User: What chemical problem does this site pose for a nanobody? The target is an FHA domain-containing protein from unclassified Gammaproteobacteria.

Target sequence: MNIFQQLATALKGLFIRQRPFTCINLVTLFDKERYTVDRSVPSVTIGRNETNTIVIPDDRISRLHCRIDYQEGIGLQITDYSKNGTWITDPELKSAIYLLNKSGWFQINQGYIFLGLPPAGGFNMTRIQFFCF

Starting nanobody: QVQLQESGGGLVQAGGSLRLSCAASGSISSLVYVGWYRQAPGKQRELLASIFSSGSTYYADSVKDRFTISRDNAKNTVYLQINSLKPEDTAVYYCNSASVNSSGIADTYWGQGTQVTVSS

Model: The binder has to cover nonpolar surface while satisfying the polar groups beside it. The target offers strand residues W87, A96, I97 and Y98, a largely nonpolar loop from G116 to F123, and polar loop residues R60, K83 and N84. All structures and binding outcomes here are computed, not measured. Numbering is sequential along each chain, with no antibody scheme.

User: The first candidate is I105L, in the binder's CDR3, where isoleucine rests against target I97. What happens?

Model: It ranks about level with the start, so I105 stays. Leucine keeps target I97 and also reaches I3, suggesting that either aliphatic shape fits.

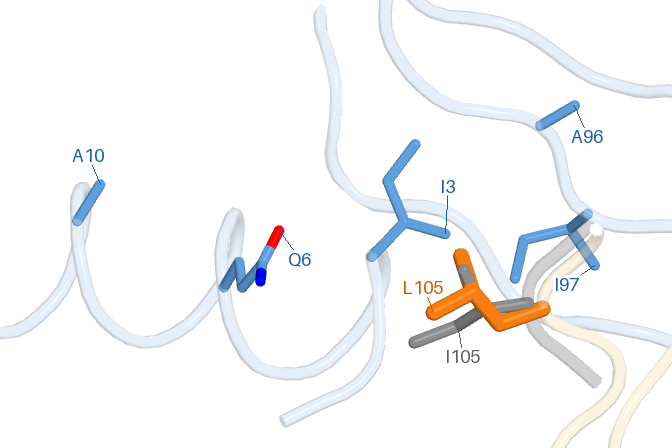
I105L near target I3, A96 and I97, with the old side chain gray, the new one orange and target residues blue. Throughout, dashed lines are the polar contacts of just the one model drawn; a bond that most other predictions lack is treated as absent in the text.

User: What about T108F in CDR3? The threonine only grazes target P118 and P119.

Model: That change is predicted to improve binding, giving the best design so far. Phenylalanine lies against target W87, A96, P118 and P119. Its ring probably bridges the nonpolar surfaces of strand and loop, which threonine is too short to do.

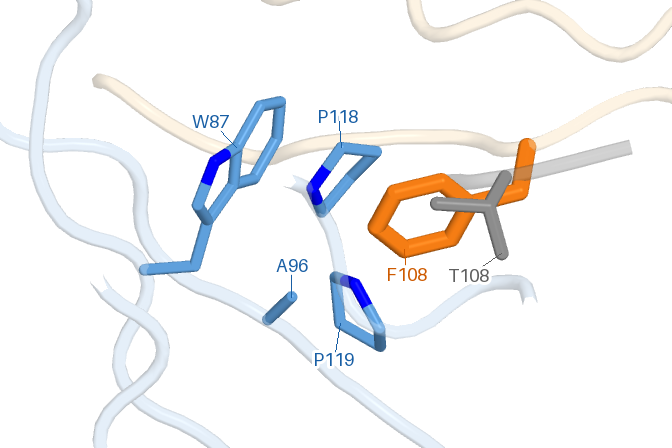
T108F with target W87, A96, P118 and P119.

User: Next is Y33T with S56L. In CDR1, Y33 contacts target L117 and P118; in CDR2, S56 hydrogen-bonds to target K83 and N84.

Model: The pair ranks far lower, with no reliable binding pose. Threonine offers less packing surface and leucine has no hydroxyl, so either could be responsible.

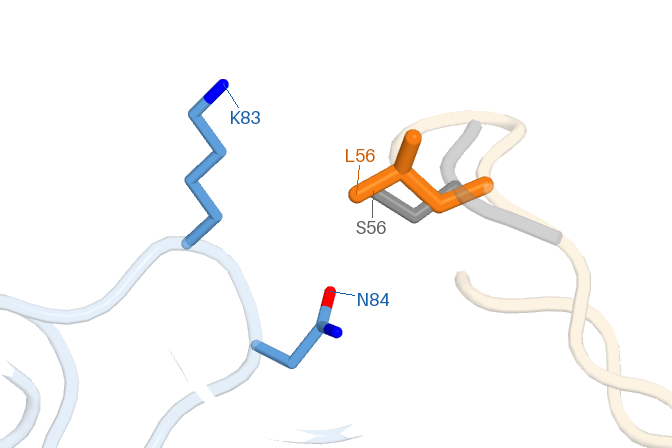
S56L beside target K83 and N84.

User: And A106F with F108P? Both binder residues touch target W87 and A96. A106 also shares a backbone hydrogen bond with A96, while F108 reaches P118 and P119.

Model: These changes are expected to hurt greatly, and the binder cannot be placed with confidence. A ring at 106 may crowd the strand, while proline at 108 removes the aromatic surface and constrains the backbone.

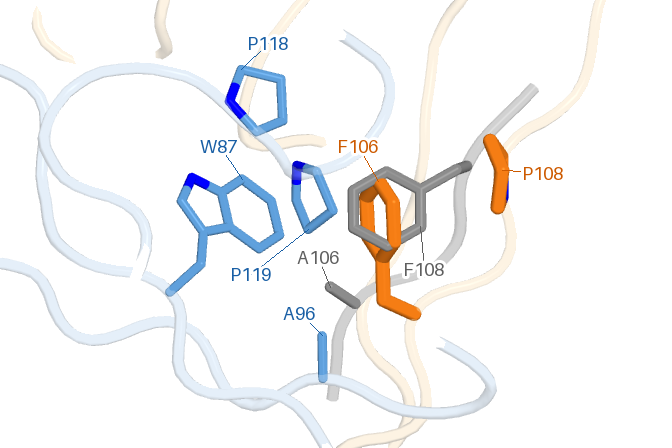
A106F and F108P near target W87, A96, P118 and P119.

User: How does Y58F with F108S fare? CDR2's Y58 leans on target R60 and hydrogen-bonds to N84, and F108 bridges strand and loop.

Model: It ranks lower. F58 retains target R60 but loses the bond to N84, and S108 makes no lasting contact. Both losses plausibly contribute.

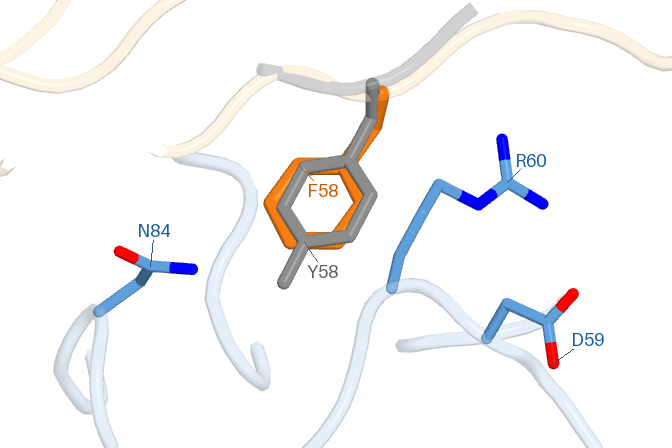
Y58F with target D59, R60 and N84.

User: Consider S50W, N96I and F108A. CDR2's S50 brushes target L117, CDR3's N96 brushes target A120, and F108 sits against target W87, A96 and the prolines.

Model: The candidate is predicted to impair binding severely, and no dependable pose emerges. Tryptophan may be too large for its space and alanine gives up the ring's packing, but the effects cannot be separated.

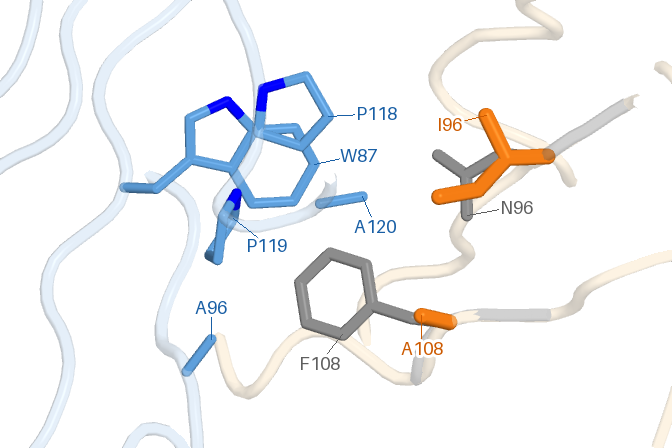
F108A and N96I, laid onto the earlier design's pose, with target W87, A96, P118, P119 and A120.

User: What if Y33M accompanies F108L? Both binder rings touch target P118, with Y33 also on L117 and F108 on W87, A96 and P119.

Model: That ranks much lower, and the pose is uncertain. Both replacements are hydrophobic, which hints that flat aromatic shape matters around the target's prolines.

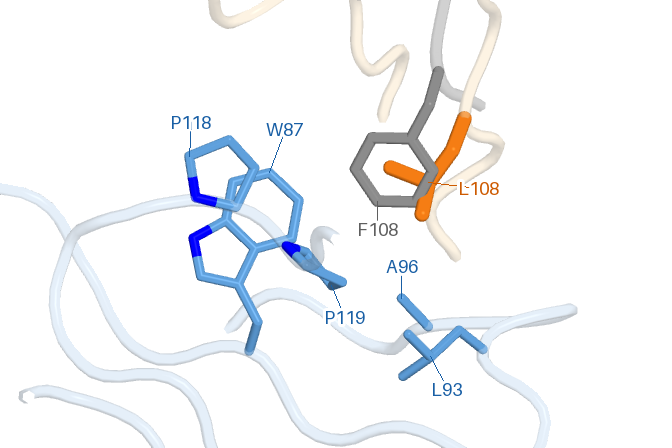
F108L near target W87, A96, P118 and P119.

User: Suppose F108L is paired with V100P. CDR3's V100 contacts target Y98, and F108 again starts on its nonpolar patch.

Model: This is expected to hurt badly. P100 has no steady contact, and L108 keeps only target P119. In CDR2, S54 now touches target K83, but S56 and Y58 lose their hydrogen bonds to N84. Such distant effects suggest that the whole binder shifts.

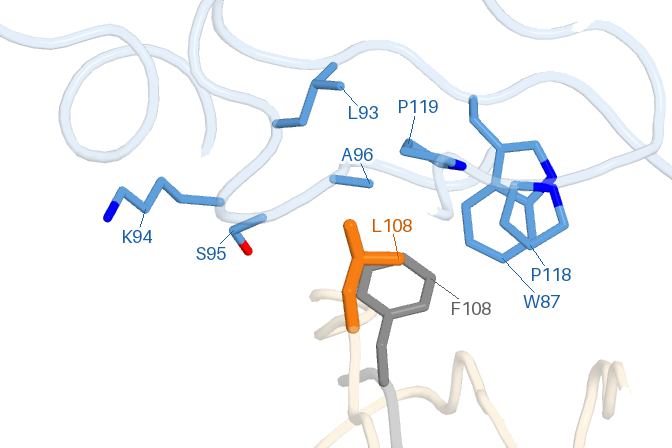
F108L with target W87, A96, P118 and P119.

User: How about F52K and S54N in CDR2? F52 covers target N84, G116 and L117, and S54 hydrogen-bonds to N84.

Model: The candidate falls far down the ranking and lacks a convincing pose. Lysine replaces a ring with a positive charge near target K83, which may be unfavorable, though asparagine could also disturb the fit.

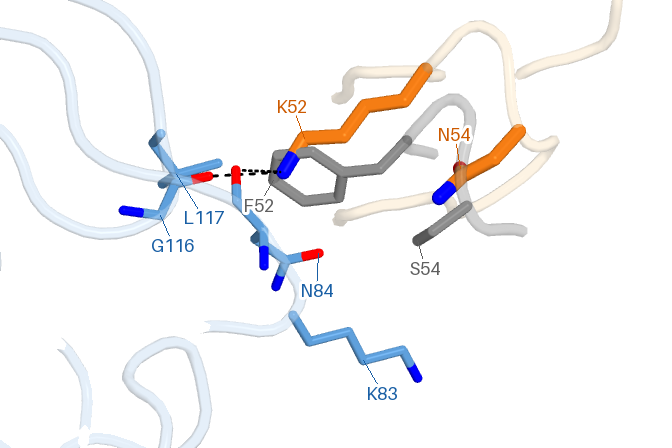
F52K and S54N near target K83, N84, G116 and L117.

User: Then A98L with G104T, in CDR3? Binder A98 touches target W87, and G104 shares a backbone hydrogen bond with target Y98.

Model: Together they are predicted to impair binding sharply, leaving no trustworthy pose. Both add bulk close to the target's strands, where room may be limited, and threonine also restricts backbone angles open to glycine.

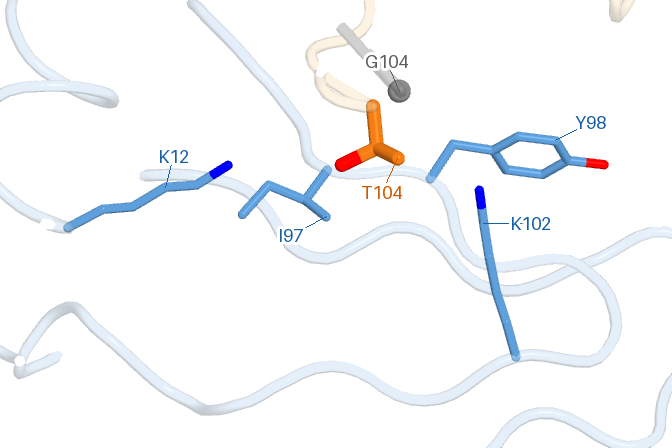
G104T near target I97 and Y98.

User: What does A106F do alone? The alanine contacts target W87 and pairs its backbone with target A96.

Model: It ranks far lower, again without a credible pose. This change is therefore damaging even with F108 intact, probably because the ring cannot fit while the backbones stay paired.

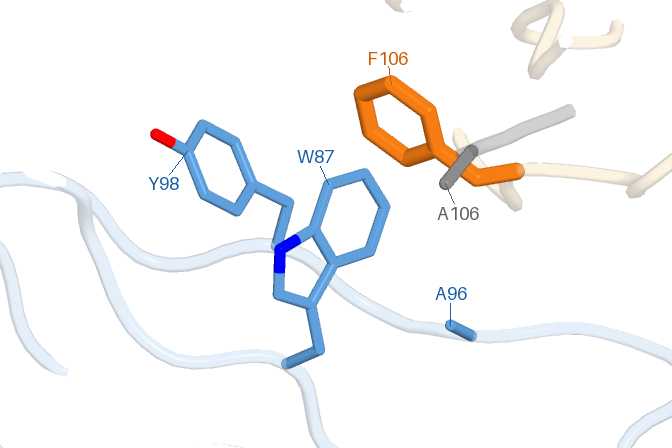
A106F beside target W87, A96 and Y98.

User: Now take V34T, F52Y and Y58I. CDR1's V34 has no steady target contact, F52 covers target N84, G116 and L117, and Y58 engages target R60 and N84.

Model: The combination ranks higher and becomes the best design so far. Y52 stays on target N84 and hydrogen-bonds to the G116 backbone, I58 contacts R60 and L117, and T34 still makes no steady contact. Binder D61 gains a salt bridge with target R60.

Besides Y58's bond, the binder loses V32 on target W87, Y33 on L117 and the S54 bond to N84. The new polar contacts may outweigh these losses, but no single change can be credited.

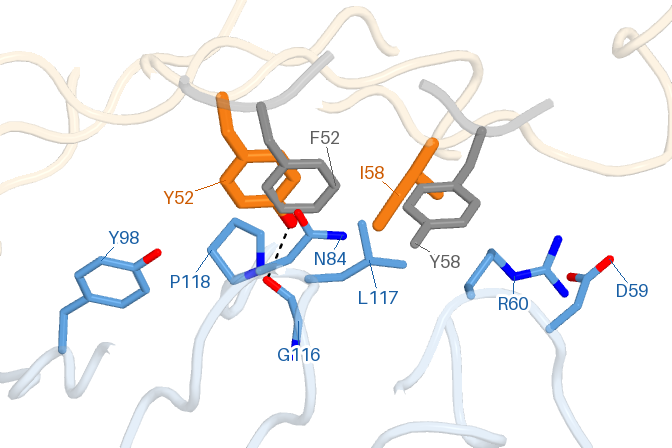
F52Y and Y58I with target R60, N84, G116 and L117.

User: What about S99T? This CDR3 serine has no lasting contact with the target.

Model: The ranking is essentially unchanged, so S99 stays. Threonine makes no steady contact either, which may explain the tolerance, although binder I105 loses a contact with target L7.

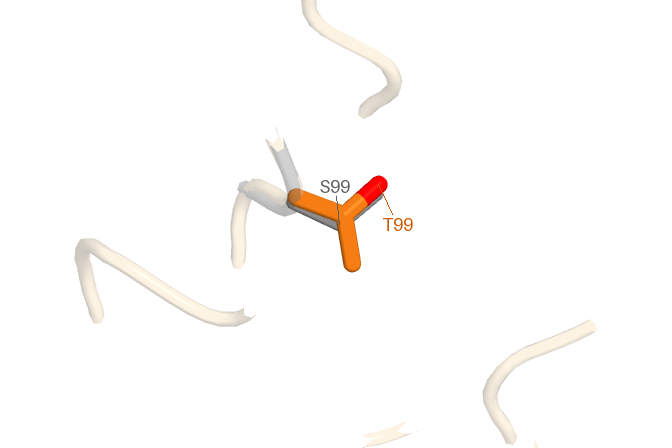
S99T, with no target residue close enough to be drawn.

User: And Y52T? The tyrosine rests on target N84 and bonds to the G116 backbone.

Model: It is expected to hurt. Threonine only skims target N84 and Y98, and seems too short to reach G116 with its hydroxyl. Binder I105 also loses target L7, and F108 loses P119.

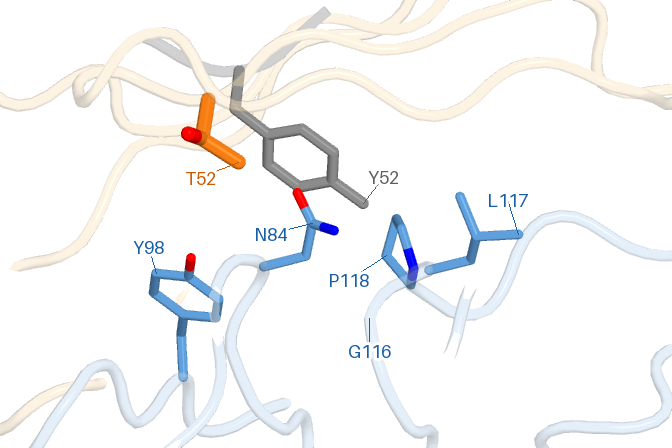
Y52T near target N84, Y98 and G116.

User: How do S50P, Y52R and Y59F fare in CDR2? S50 grazes target L117, Y52 engages N84 and G116, and binder Y59 makes a backbone hydrogen bond to target R60.

Model: They rank far lower. P50 settles against target L117, while R52 keeps tyrosine's contacts and adds a hydrogen bond to N84. However, F59 loses target R60, I58 trades L117 for target D59, and both the S56 bond to N84 and the D61 salt bridge disappear. A displaced CDR2 may cost more than the local gains return.

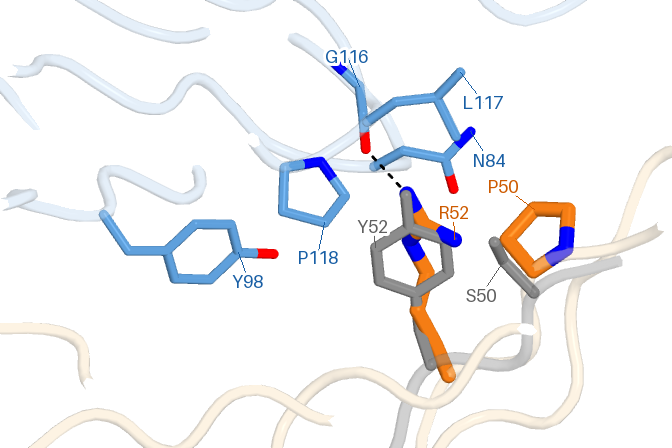
Y52R and S50P with target N84, G116 and L117.

User: What about N96M with I105V? Binder N96 only just reaches target A120, and I105 contacts target L7 and I97.

Model: This pair is predicted to improve binding and is carried forward. M96 lies against target P118, while V105 keeps I97 and gives up L7. Methionine plausibly suits the nonpolar loop better than asparagine, though neither change is tested alone.

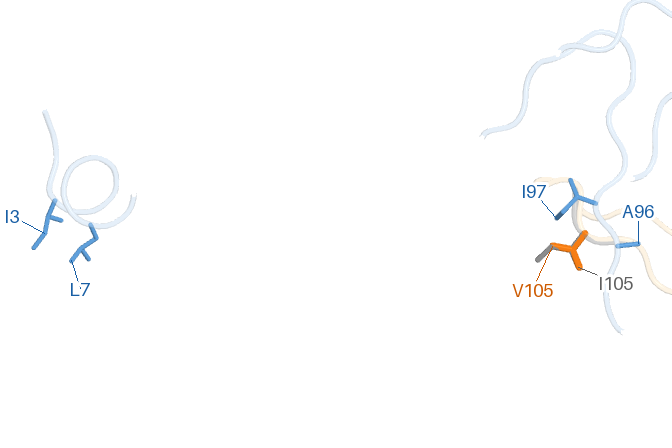
I105V near target I3, L7, A96 and I97.

User: Which design is best overall?

Model: The one carrying V34T, F52Y, Y58I, N96M, I105V and T108F. It ranks far higher than the start and has a confidently predicted interface.

Final nanobody: QVQLQESGGGLVQAGGSLRLSCAASGSISSLVYTGWYRQAPGKQRELLASIYSSGSTIYADSVKDRFTISRDNAKNTVYLQINSLKPEDTAVYYCMSASVNSSGVADFYWGQGTQVTVSS

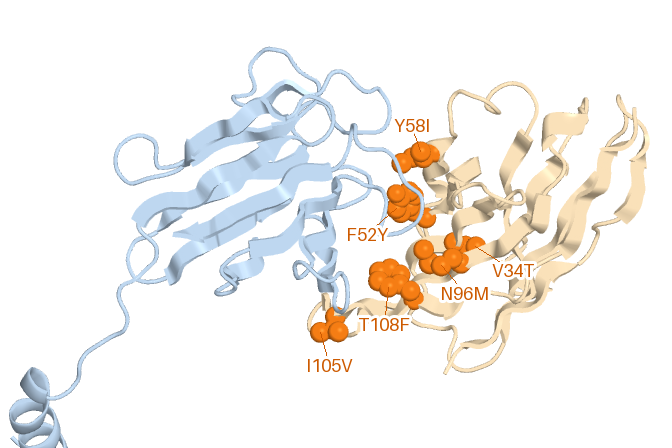
The final complex, with the target pale blue, the binder pale orange and side chains that differ from the start as orange spheres.

User: So what does this target want from a binder?

Model: The predictions favor an aromatic ring at binder position 108, spanning target W87, A96, P118 and P119. Binder Y33 and M96 add packing on P118, while framework residues Y37, L47 and W110 cover more of that loop.

Along the target's strands, they favor a small residue at binder 106, and possibly at 98 and 104, with G104 and A106 pairing backbones with target Y98 and A96. Binder V100 covers target Y98, and 105 accepts several aliphatic side chains against I97.

On the polar side, the favored design has binder Y52 reaching the target's G116 backbone, S56 bonding to N84, and I58, Y59 and D61 gathered around R60.

The predictions argue most directly against bulk at 106 and against shortening 52. Combined changes also suggest caution about removing the rings at 33 and 108, placing a positive charge at 52, or introducing proline into these loops.